Substitutions in a minibinder against DNA polymerase III subunit chi

The target, the chi subunit of DNA polymerase III from Gammaproteobacteria: MTRIDFYVLADDTIEQQHIFACRLAQKASKQGHRVYIHTESEQQSKTLDDLLWAFSPTSFVPHTADKNECSSNPVYINHSGDPLNIHEVLINLSQQTPDCFGRFERLAELVNQNNAIKQAGRERFKFYKSRGYPLQTHKL

The starting binder, 67 residues long: MGEYKKIYKKQLEEFKKEYGLSDEIFDKMWDSAIKIVEKQYKITGELMSPKNFDKLAEHLVKKYRKQ

Modelled complex:
Amino acid sequence: MTRIDFYVLADDTIEQQHIFACRLAQKASKQGHRVYIHTESEQQSKTLDDLLWAFSPTSFVPHTADKNECSSNPVYINHSGDPLNIHEVLINLSQQTPDCFGRFERLAELVNQNNAIKQAGRERFKFYKSRGYPLQTHKL
Amino acid sequence: MGEYKKIYKKQLEEFKKEYGLSDEIFDKMWDSAIKIVEKQYKITGELMSPKNFDKLAEHLVKKYRKQ
Repeated sequence: MTRIDFYVLADDTIEQQHIFACRLAQKASKQGHRVYIHTESEQQSKTLDDLLWAFSPTSFVPHTADKNECSSNPVYINHSGDPLNIHEVLINLSQQTPDCFGRFERLAELVNQNNAIKQAGRERFKFYKSRGYPLQTHKL
Repeated sequence: MGEYKKIYKKQLEEFKKEYGLSDEIFDKMWDSAIKIVEKQYKITGELMSPKNFDKLAEHLVKKYRKQ
């Protein structure tokens, strides 16, 4: 059953939320896990693709937003909701529950202090709780 | 830090020559590459290493040849 971790950021900036997503992806990939970063849009996917090049001064996180390169990269970024053959770690940057979440061993939910983002996160938390998923909350 | 663009541009010019890239593709690669280098500096206080810039340049060649 998918294990769900909510990460609650202290600020309301999307930029810090994106950087935290990159750090999670780096950590998971260093542990040997394959990661799907689910985004809201093609624009957000491009932003994350670039940010994974930029967020760390000392390490390279192999990644792609191109489905044809997914097999050779531990981190895949897309807005379609199709995780291809990835089933280990899902990082949700959208404001909805990804339809594919139940296929994953772990789901990382990211929320911040922006009112709309926080409200949408509460609705997803209630949904997962009502379905009996293991939930944990990390206040950052 | 004013000289850093000159160093990265020279490195990217070697890729242009090696891969036979048009001026148009080179300009798109440069615009993308320098934005990422500057974003890294803003976030981390450090410029991109020559090794990581090579990886980024390889990625950008593949990206803009598809277009």

The site combined the target's hydrophobic Ile19, Leu51, Trp53, Ala54 and Phe55 with a loop running from Ser56 to Phe60. Target Glu15, Asp49, Asp50, Asp66 and Glu69 supplied negative charge. The binder met this surface with its second and third helices and the loop between them.

All structures and binding outcomes here came from a computer model, and none was measured experimentally. Each candidate was built on the best design so far, called the template, and compared with it. Substitutions always refer to the binder.

1. The first candidate was S32H+I43L, both in helix 2. Ser32 had no steady partner, and Ile43 lay against target Ile19. The pair was expected to help and became the template. His32 hydrogen-bonded to target Asp50, Leu43 lightly brushed the patch around target Ile19, and binder Lys39 gained a salt bridge to target Glu15. Histidine's longer reach may have mattered, though neither substitution was tested alone.

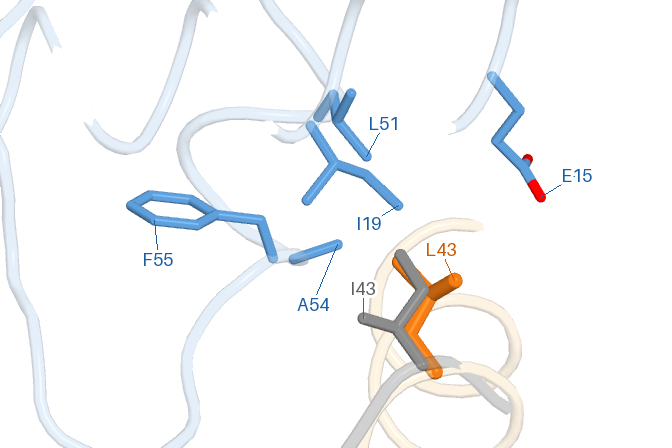
I43L near target Glu15, Ile19, Leu51, Ala54 and Phe55, with the old side chain gray, the new one orange and target residues blue. Dashes in these pictures mark polar contacts in a single prediction; the text follows the consensus of the predictions, so the two can differ.

2. L43T replaced the leucine that grazed target Glu15, Ile19, Leu51, Ala54 and Phe55. It was expected to hurt binding badly. Threonine kept only faint contact with Ile19 and Phe55. Being shorter and partly polar, it probably covered this mostly hydrophobic patch less well.

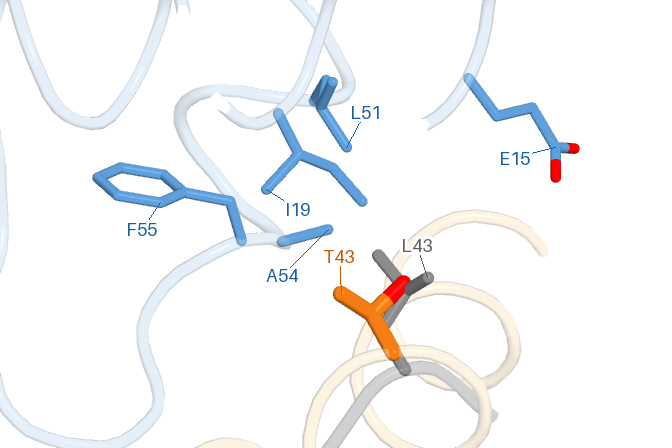
L43T among target Glu15, Ile19, Leu51, Ala54 and Phe55.

3. H32F+K39A+E46Q altered the histidine bonded to target Asp50, the lysine paired with target Glu15, and the loop glutamate resting on target Pro57. The expected harm was large. Phe32 and Gln46 still touched their partners, but the Asp50 hydrogen bond and Glu15 salt bridge were gone, and binder Lys55 left target Trp53. A new bridge from binder Lys35 to Asp50 apparently could not compensate.

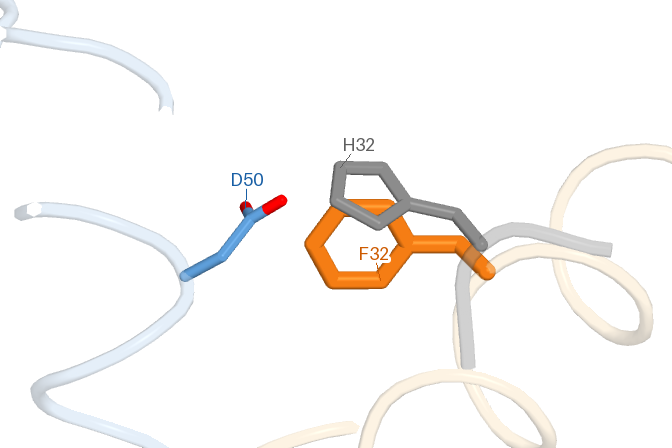
H32F beside target Asp50.

4. Next came I36R+N52S+K66M. Ile36 sat against target Asp50, Trp53 and Ala54. In helix 3, Asn52 skimmed target Trp53, Ser59 and Phe60, while Lys66 bridged to target Asp66 and Glu69. Together these were expected to hurt severely, and the model could not place the binder reliably. Putting a charge into a packed position and removing the lysine's charge were both plausible causes.

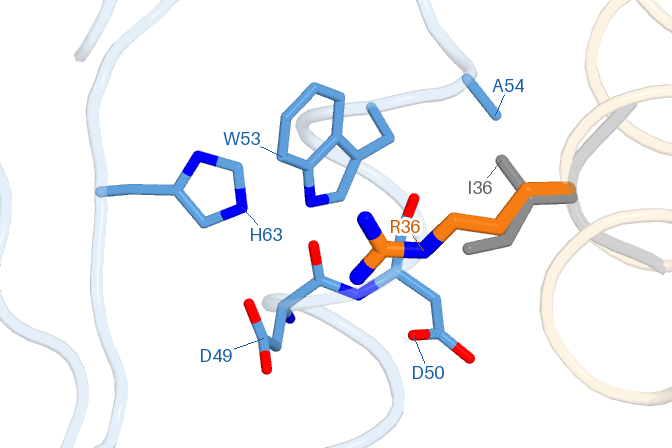
I36R laid onto the earlier pose, near target Asp49, Asp50, Trp53, Ala54 and His63.

5. In Q40W+T44I+K63H, the original helix 2 residues Gln40 and Thr44 touched target Ala54 and Pro57 respectively, and Lys63 just reached target Asp49. This candidate was expected to hurt greatly. Its position on the target was uncertain, so crowding by the bulky tryptophan was only one possible explanation.

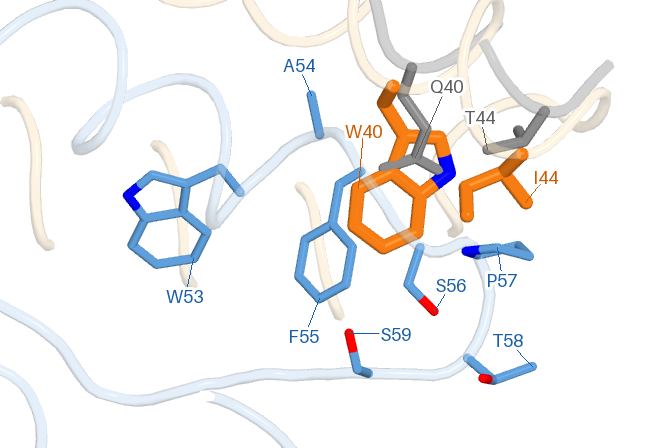
Q40W and T44I laid onto the earlier pose, beside target Trp53 through Ser59.

6. K51E reversed the charge of a helix 3 residue with no lasting target contact. It was expected to make little difference, and the template stayed. Glutamate found no partner either, so the position probably lay too far from the target's acids for its charge to matter.

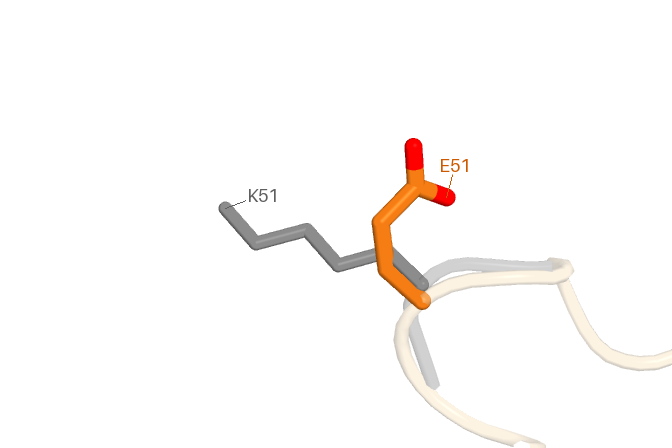
K51E, with no target residue close enough to draw.

7. L43E+L56F+K66Q changed the leucine near target Ile19, the helix 3 leucine on target Trp53, and the lysine between target Asp66 and Glu69. A steep loss of binding was expected, and no dependable arrangement emerged. Glutamate would have brought negative charge to a greasy patch beside target Glu15, while glutamine could not form salt bridges. Either might have contributed.

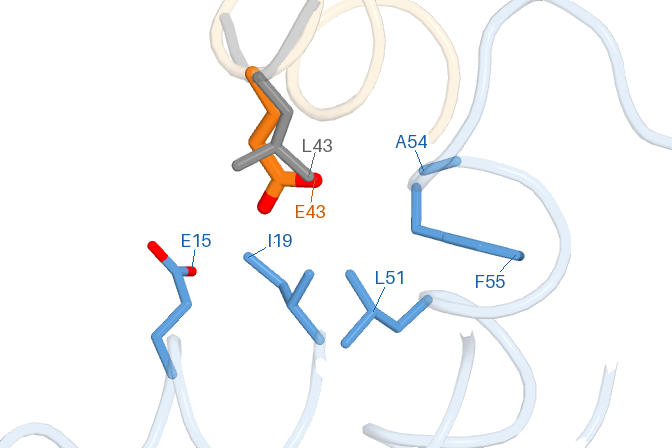
L43E laid onto the earlier pose, among target Glu15, Ile19, Leu51, Ala54 and Phe55.

8. D54N neutralized an aspartate in helix 3 that made no steady contact with the target. It was expected neither to help nor to hurt, and was not kept. Asparagine also stayed clear of the target, which likely explained the indifference.

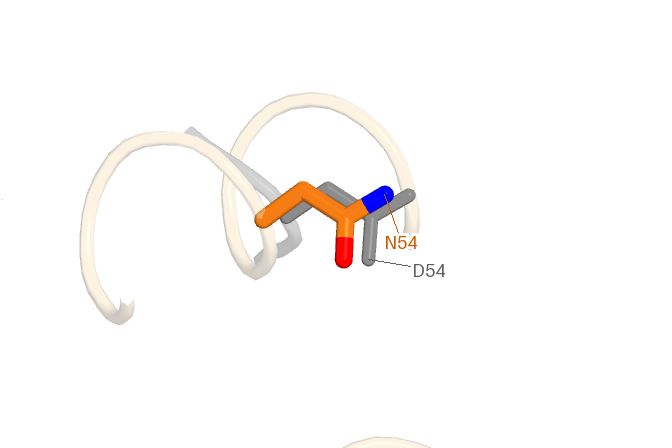
D54N, with no target residue within drawing range.

9. I36E+E46D+K55R involved the isoleucine on target Asp50, Trp53 and Ala54, the glutamate on target Pro57, and the helix 3 lysine lying along target Trp53 and Phe60. The combination was expected to hurt heavily and left the binding geometry unresolved. Glu36 was the least conservative change and could have been repelled by target Asp50, but its effect was not isolated.

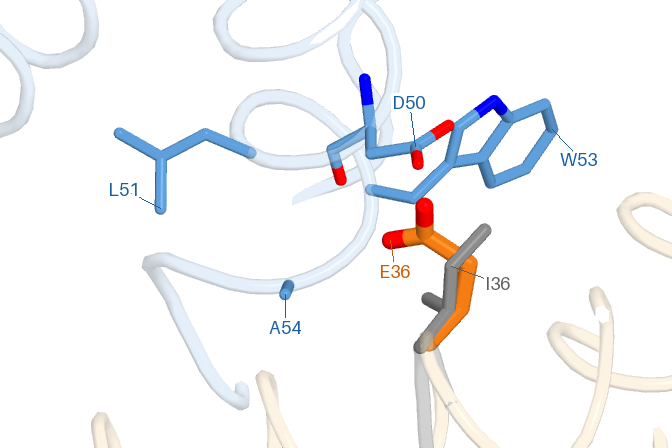
I36E laid onto the earlier pose, near target Asp50, Leu51, Trp53 and Ala54.

10. I36L+L43M+L56V exchanged hydrophobic residues for others. Ile36 and Leu56 both touched target Trp53, and Leu43 bordered target Ile19. Binding was expected to suffer greatly, and the model settled on no trustworthy complex. There were no contacts to explain this, but it suggested that shape mattered as well as hydrophobicity.

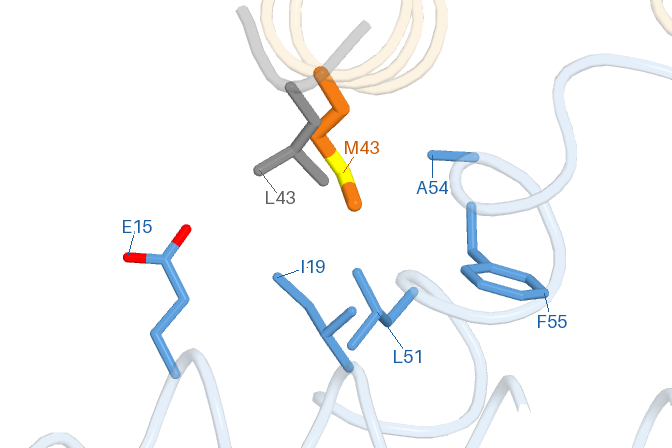
L43M near target Glu15, Ile19, Leu51, Ala54 and Phe55.

11. Q40V replaced the glutamine that leaned on target Ala54. This substitution was expected to help, and it was carried forward. Valine touched both Ala54 and target Pro57. Binder Ser49 also gained a hydrogen bond to the Pro57 backbone, and binder Asn52 met target Thr58. A compact nonpolar side chain probably let the binder settle closer to the target loop.

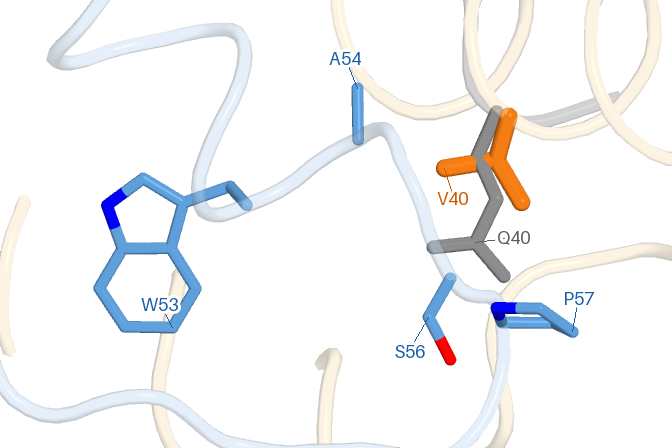
Q40V beside target Trp53, Ala54, Ser56 and Pro57.

12. K39L+L56F changed the lysine that paired with target Glu15 and lay over target Ala54, along with the leucine on target Trp53. The pair was expected to hurt sharply, and the binder's placement became doubtful. Leucine could not preserve the salt bridge, a possible cause that this candidate did not separate from the added phenylalanine.

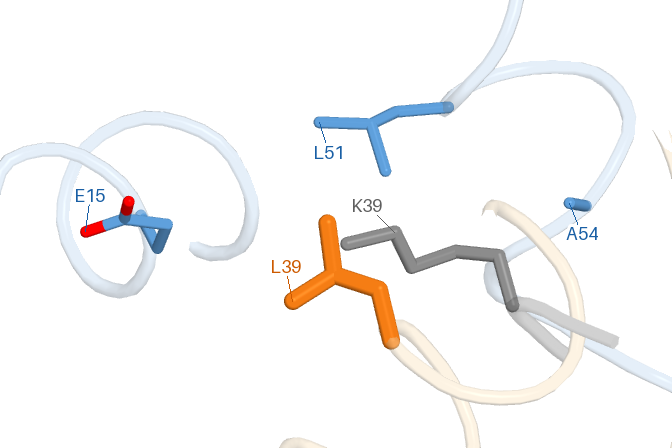
K39L near target Glu15, Leu51 and Ala54.

13. L43E+M48Q+K63P followed. Leu43 now rested on target Ile19, loop residue Met48 grazed target Trp53 and Pro57, and Lys63 brushed target Asp49. Major harm was expected, with no credible binding arrangement. Glutamate again seemed ill suited to a hydrophobic patch, and proline, which lacks a backbone NH, could have disrupted helix 3.

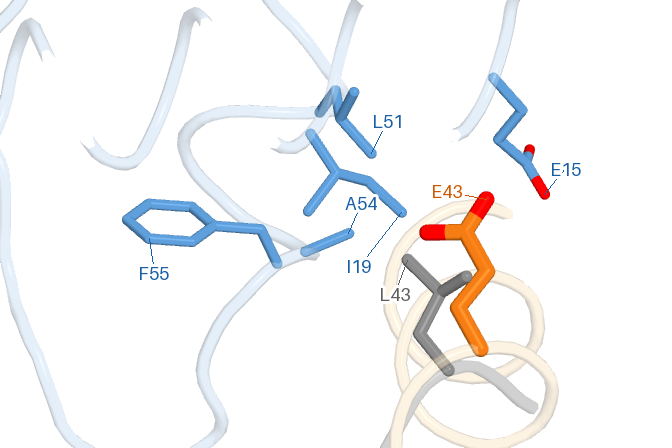
L43E laid onto the earlier pose, facing target Glu15, Ile19, Leu51, Ala54 and Phe55.

14. V40H put histidine where valine had touched target Ala54 and Pro57. It was expected to hurt a great deal. His40 hydrogen-bonded to the Ala54 backbone, but binder Leu43 shifted off target Ile19, and binder Glu46 and Ser49 lost their hold on Pro57. The larger ring probably displaced its neighbors, costing more than the new bond returned.

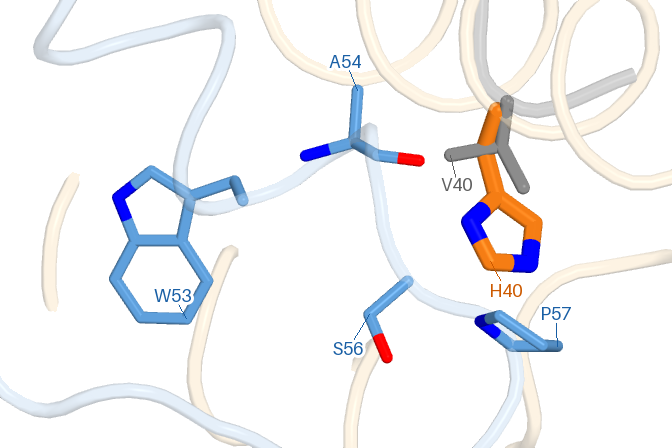
V40H next to target Trp53, Ala54, Ser56 and Pro57.

15. V40H+K55A+H59Y changed the same valine, plus Lys55 on target Trp53 and Phe60 and helix 3 residue His59 on Trp53. The set was expected to hurt, though less than V40H alone. The same neighboring contacts with target Ile19 and Pro57 disappeared, while Ala55 kept both aromatic partners. Tyr59 hydrogen-bonded to target Asp49, and binder Lys63 formed a salt bridge with it. These gains may have offset part of the loss.

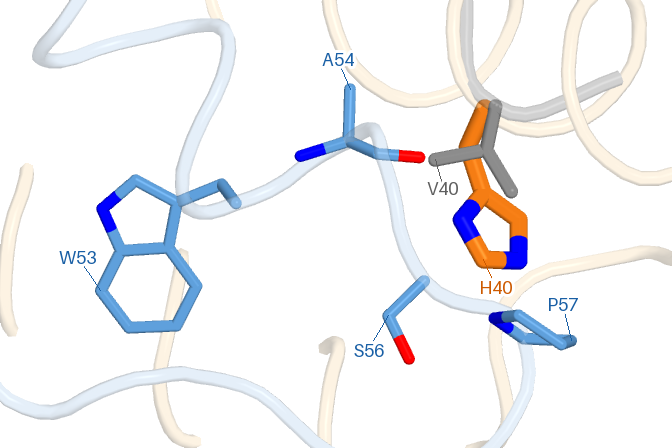
V40H near target Trp53, Ala54, Ser56 and Pro57.

16. L56F by itself enlarged the residue lying against target Trp53. Binding was expected to remain about the same, so the template stood. Phenylalanine touched the same tryptophan and gained no other partner. Its tolerance here pointed toward the accompanying substitutions as the trouble in candidates 7 and 12.

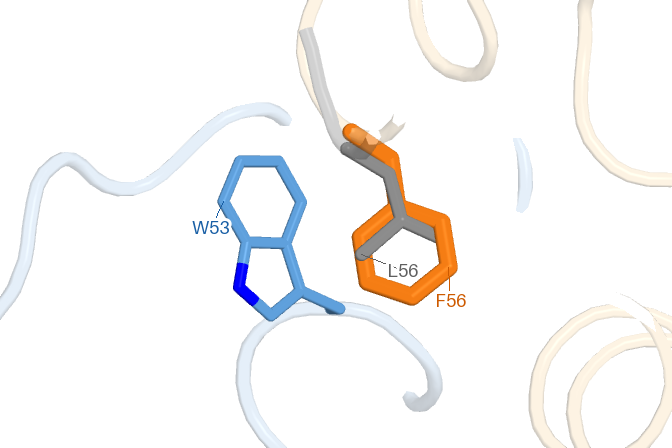
L56F against target Trp53.

17. In E46F+M48Q+L56F, the old Glu46 rested on target Pro57, Met48 skimmed Pro57 and target Trp53, and Leu56 touched Trp53. This candidate was expected to hurt substantially. Gln48 bonded to the Trp53 backbone, but the binder shifted: its Ile36 left target Trp53 and Ala54, and its Lys39 lost the bridge to target Glu15. Since L56F alone was neutral, the loop substitutions were the likelier cause.

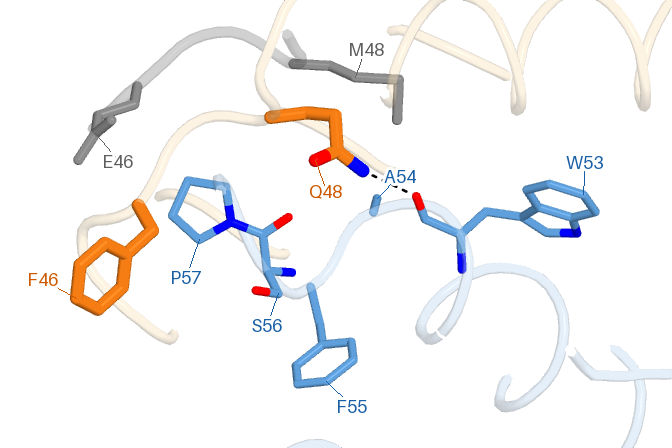
M48Q and E46F beside target Trp53 through Pro57.

18. N52H+L56F+H59Y lay entirely in helix 3. Asn52 hydrogen-bonded to the backbone of target Thr58 and Ser59, while Leu56 and His59 flanked target Trp53. The combination was expected to help, and it became the template. His52 bonded to the backbone of target Trp53 and Ser56 and nestled against Trp53 and the stretch from Pro57 to Phe60. Phe56 and Tyr59 stayed on Trp53, and the tyrosine hydroxyl reached target Asp49. Fuller packing and that added bond probably both contributed, though their shares were unknown.

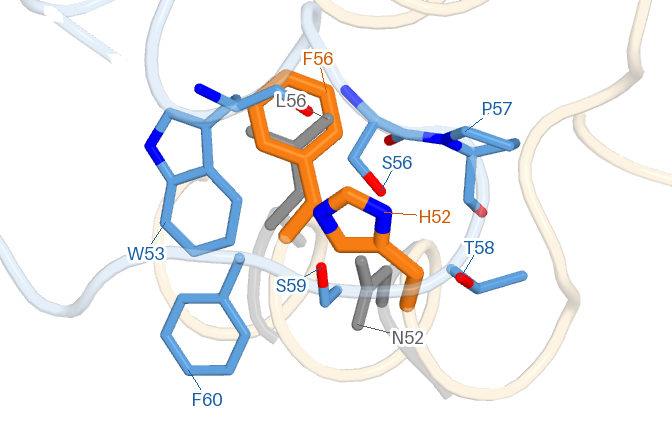
N52H and L56F beside target Trp53 and Ser56 through Phe60.

19. L47F+M48A+K55Q altered two loop residues that lightly touched target Pro57, with Met48 also near target Trp53, and the lysine along Trp53 and target Phe60. It was expected to hurt severely. Phe47 and Ala48 still grazed Pro57, and Gln55 kept both aromatic partners. Only the faint contact between position 48 and Trp53 vanished, so the contacts did not explain so large a loss.

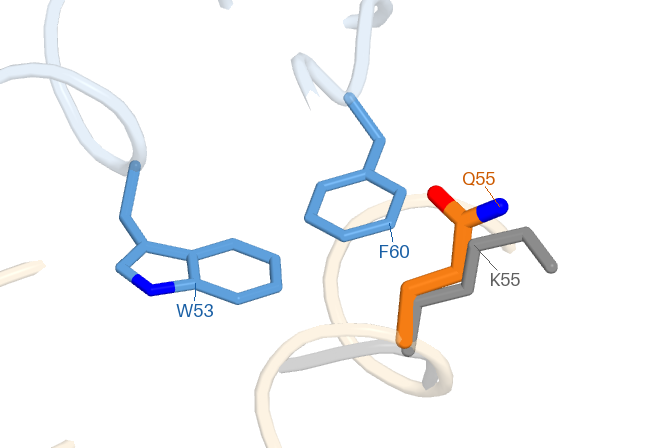
K55Q beside target Trp53 and Phe60.

The best design was candidate 18, which carried S32H+Q40V+I43L+N52H+L56F+H59Y. It had a confidently modelled interface and was expected to bind far better than the starting binder.

Its sequence: MGEYKKIYKKQLEEFKKEYGLSDEIFDKMWDHAIKIVEKVYKLTGELMSPKHFDKFAEYLVKKYRKQ

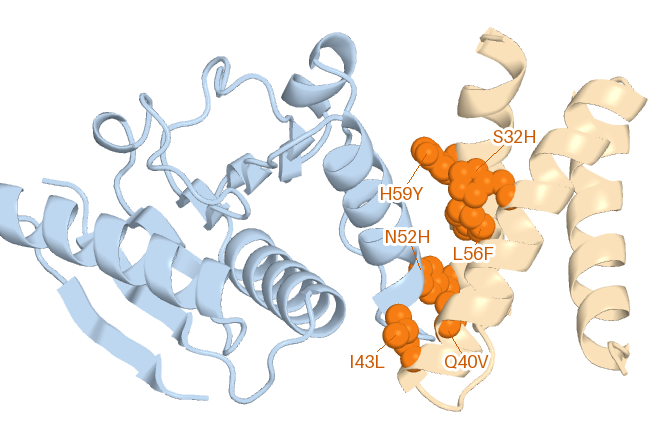
The final complex, with the target pale blue, the binder pale orange and side chains differing from the start as orange spheres.

The predictions favored a binder that surrounded target Trp53 and Ala54 and followed the Pro57 loop closely. Helix 2 did best with isoleucine at 36, a compact valine at 40 and leucine at 43 against target Ile19. Binder Thr44, Glu46 and the Ser49 backbone held target Pro57. In helix 3, the favored arrangement had histidine at 52 against the target loop, Lys55 along target Trp53 and Phe60, leucine or phenylalanine at 56, and tyrosine at 59.

Around this center, the predictions favored donors and positive charges facing the target's acids: binder His32 with Asp50, Lys39 with Glu15, Tyr59 with Asp49, and Lys66 with Asp66 and Glu69. Binder positions 51 and 54 tolerated the charge changes tried. The clearest things to avoid were a bulky ring at 40 and a small polar residue at 43. Charge at 36 or 43, loss of Lys39 or Lys66, and remodelling the binder's loop also looked unfavorable, although those were tested only in combinations.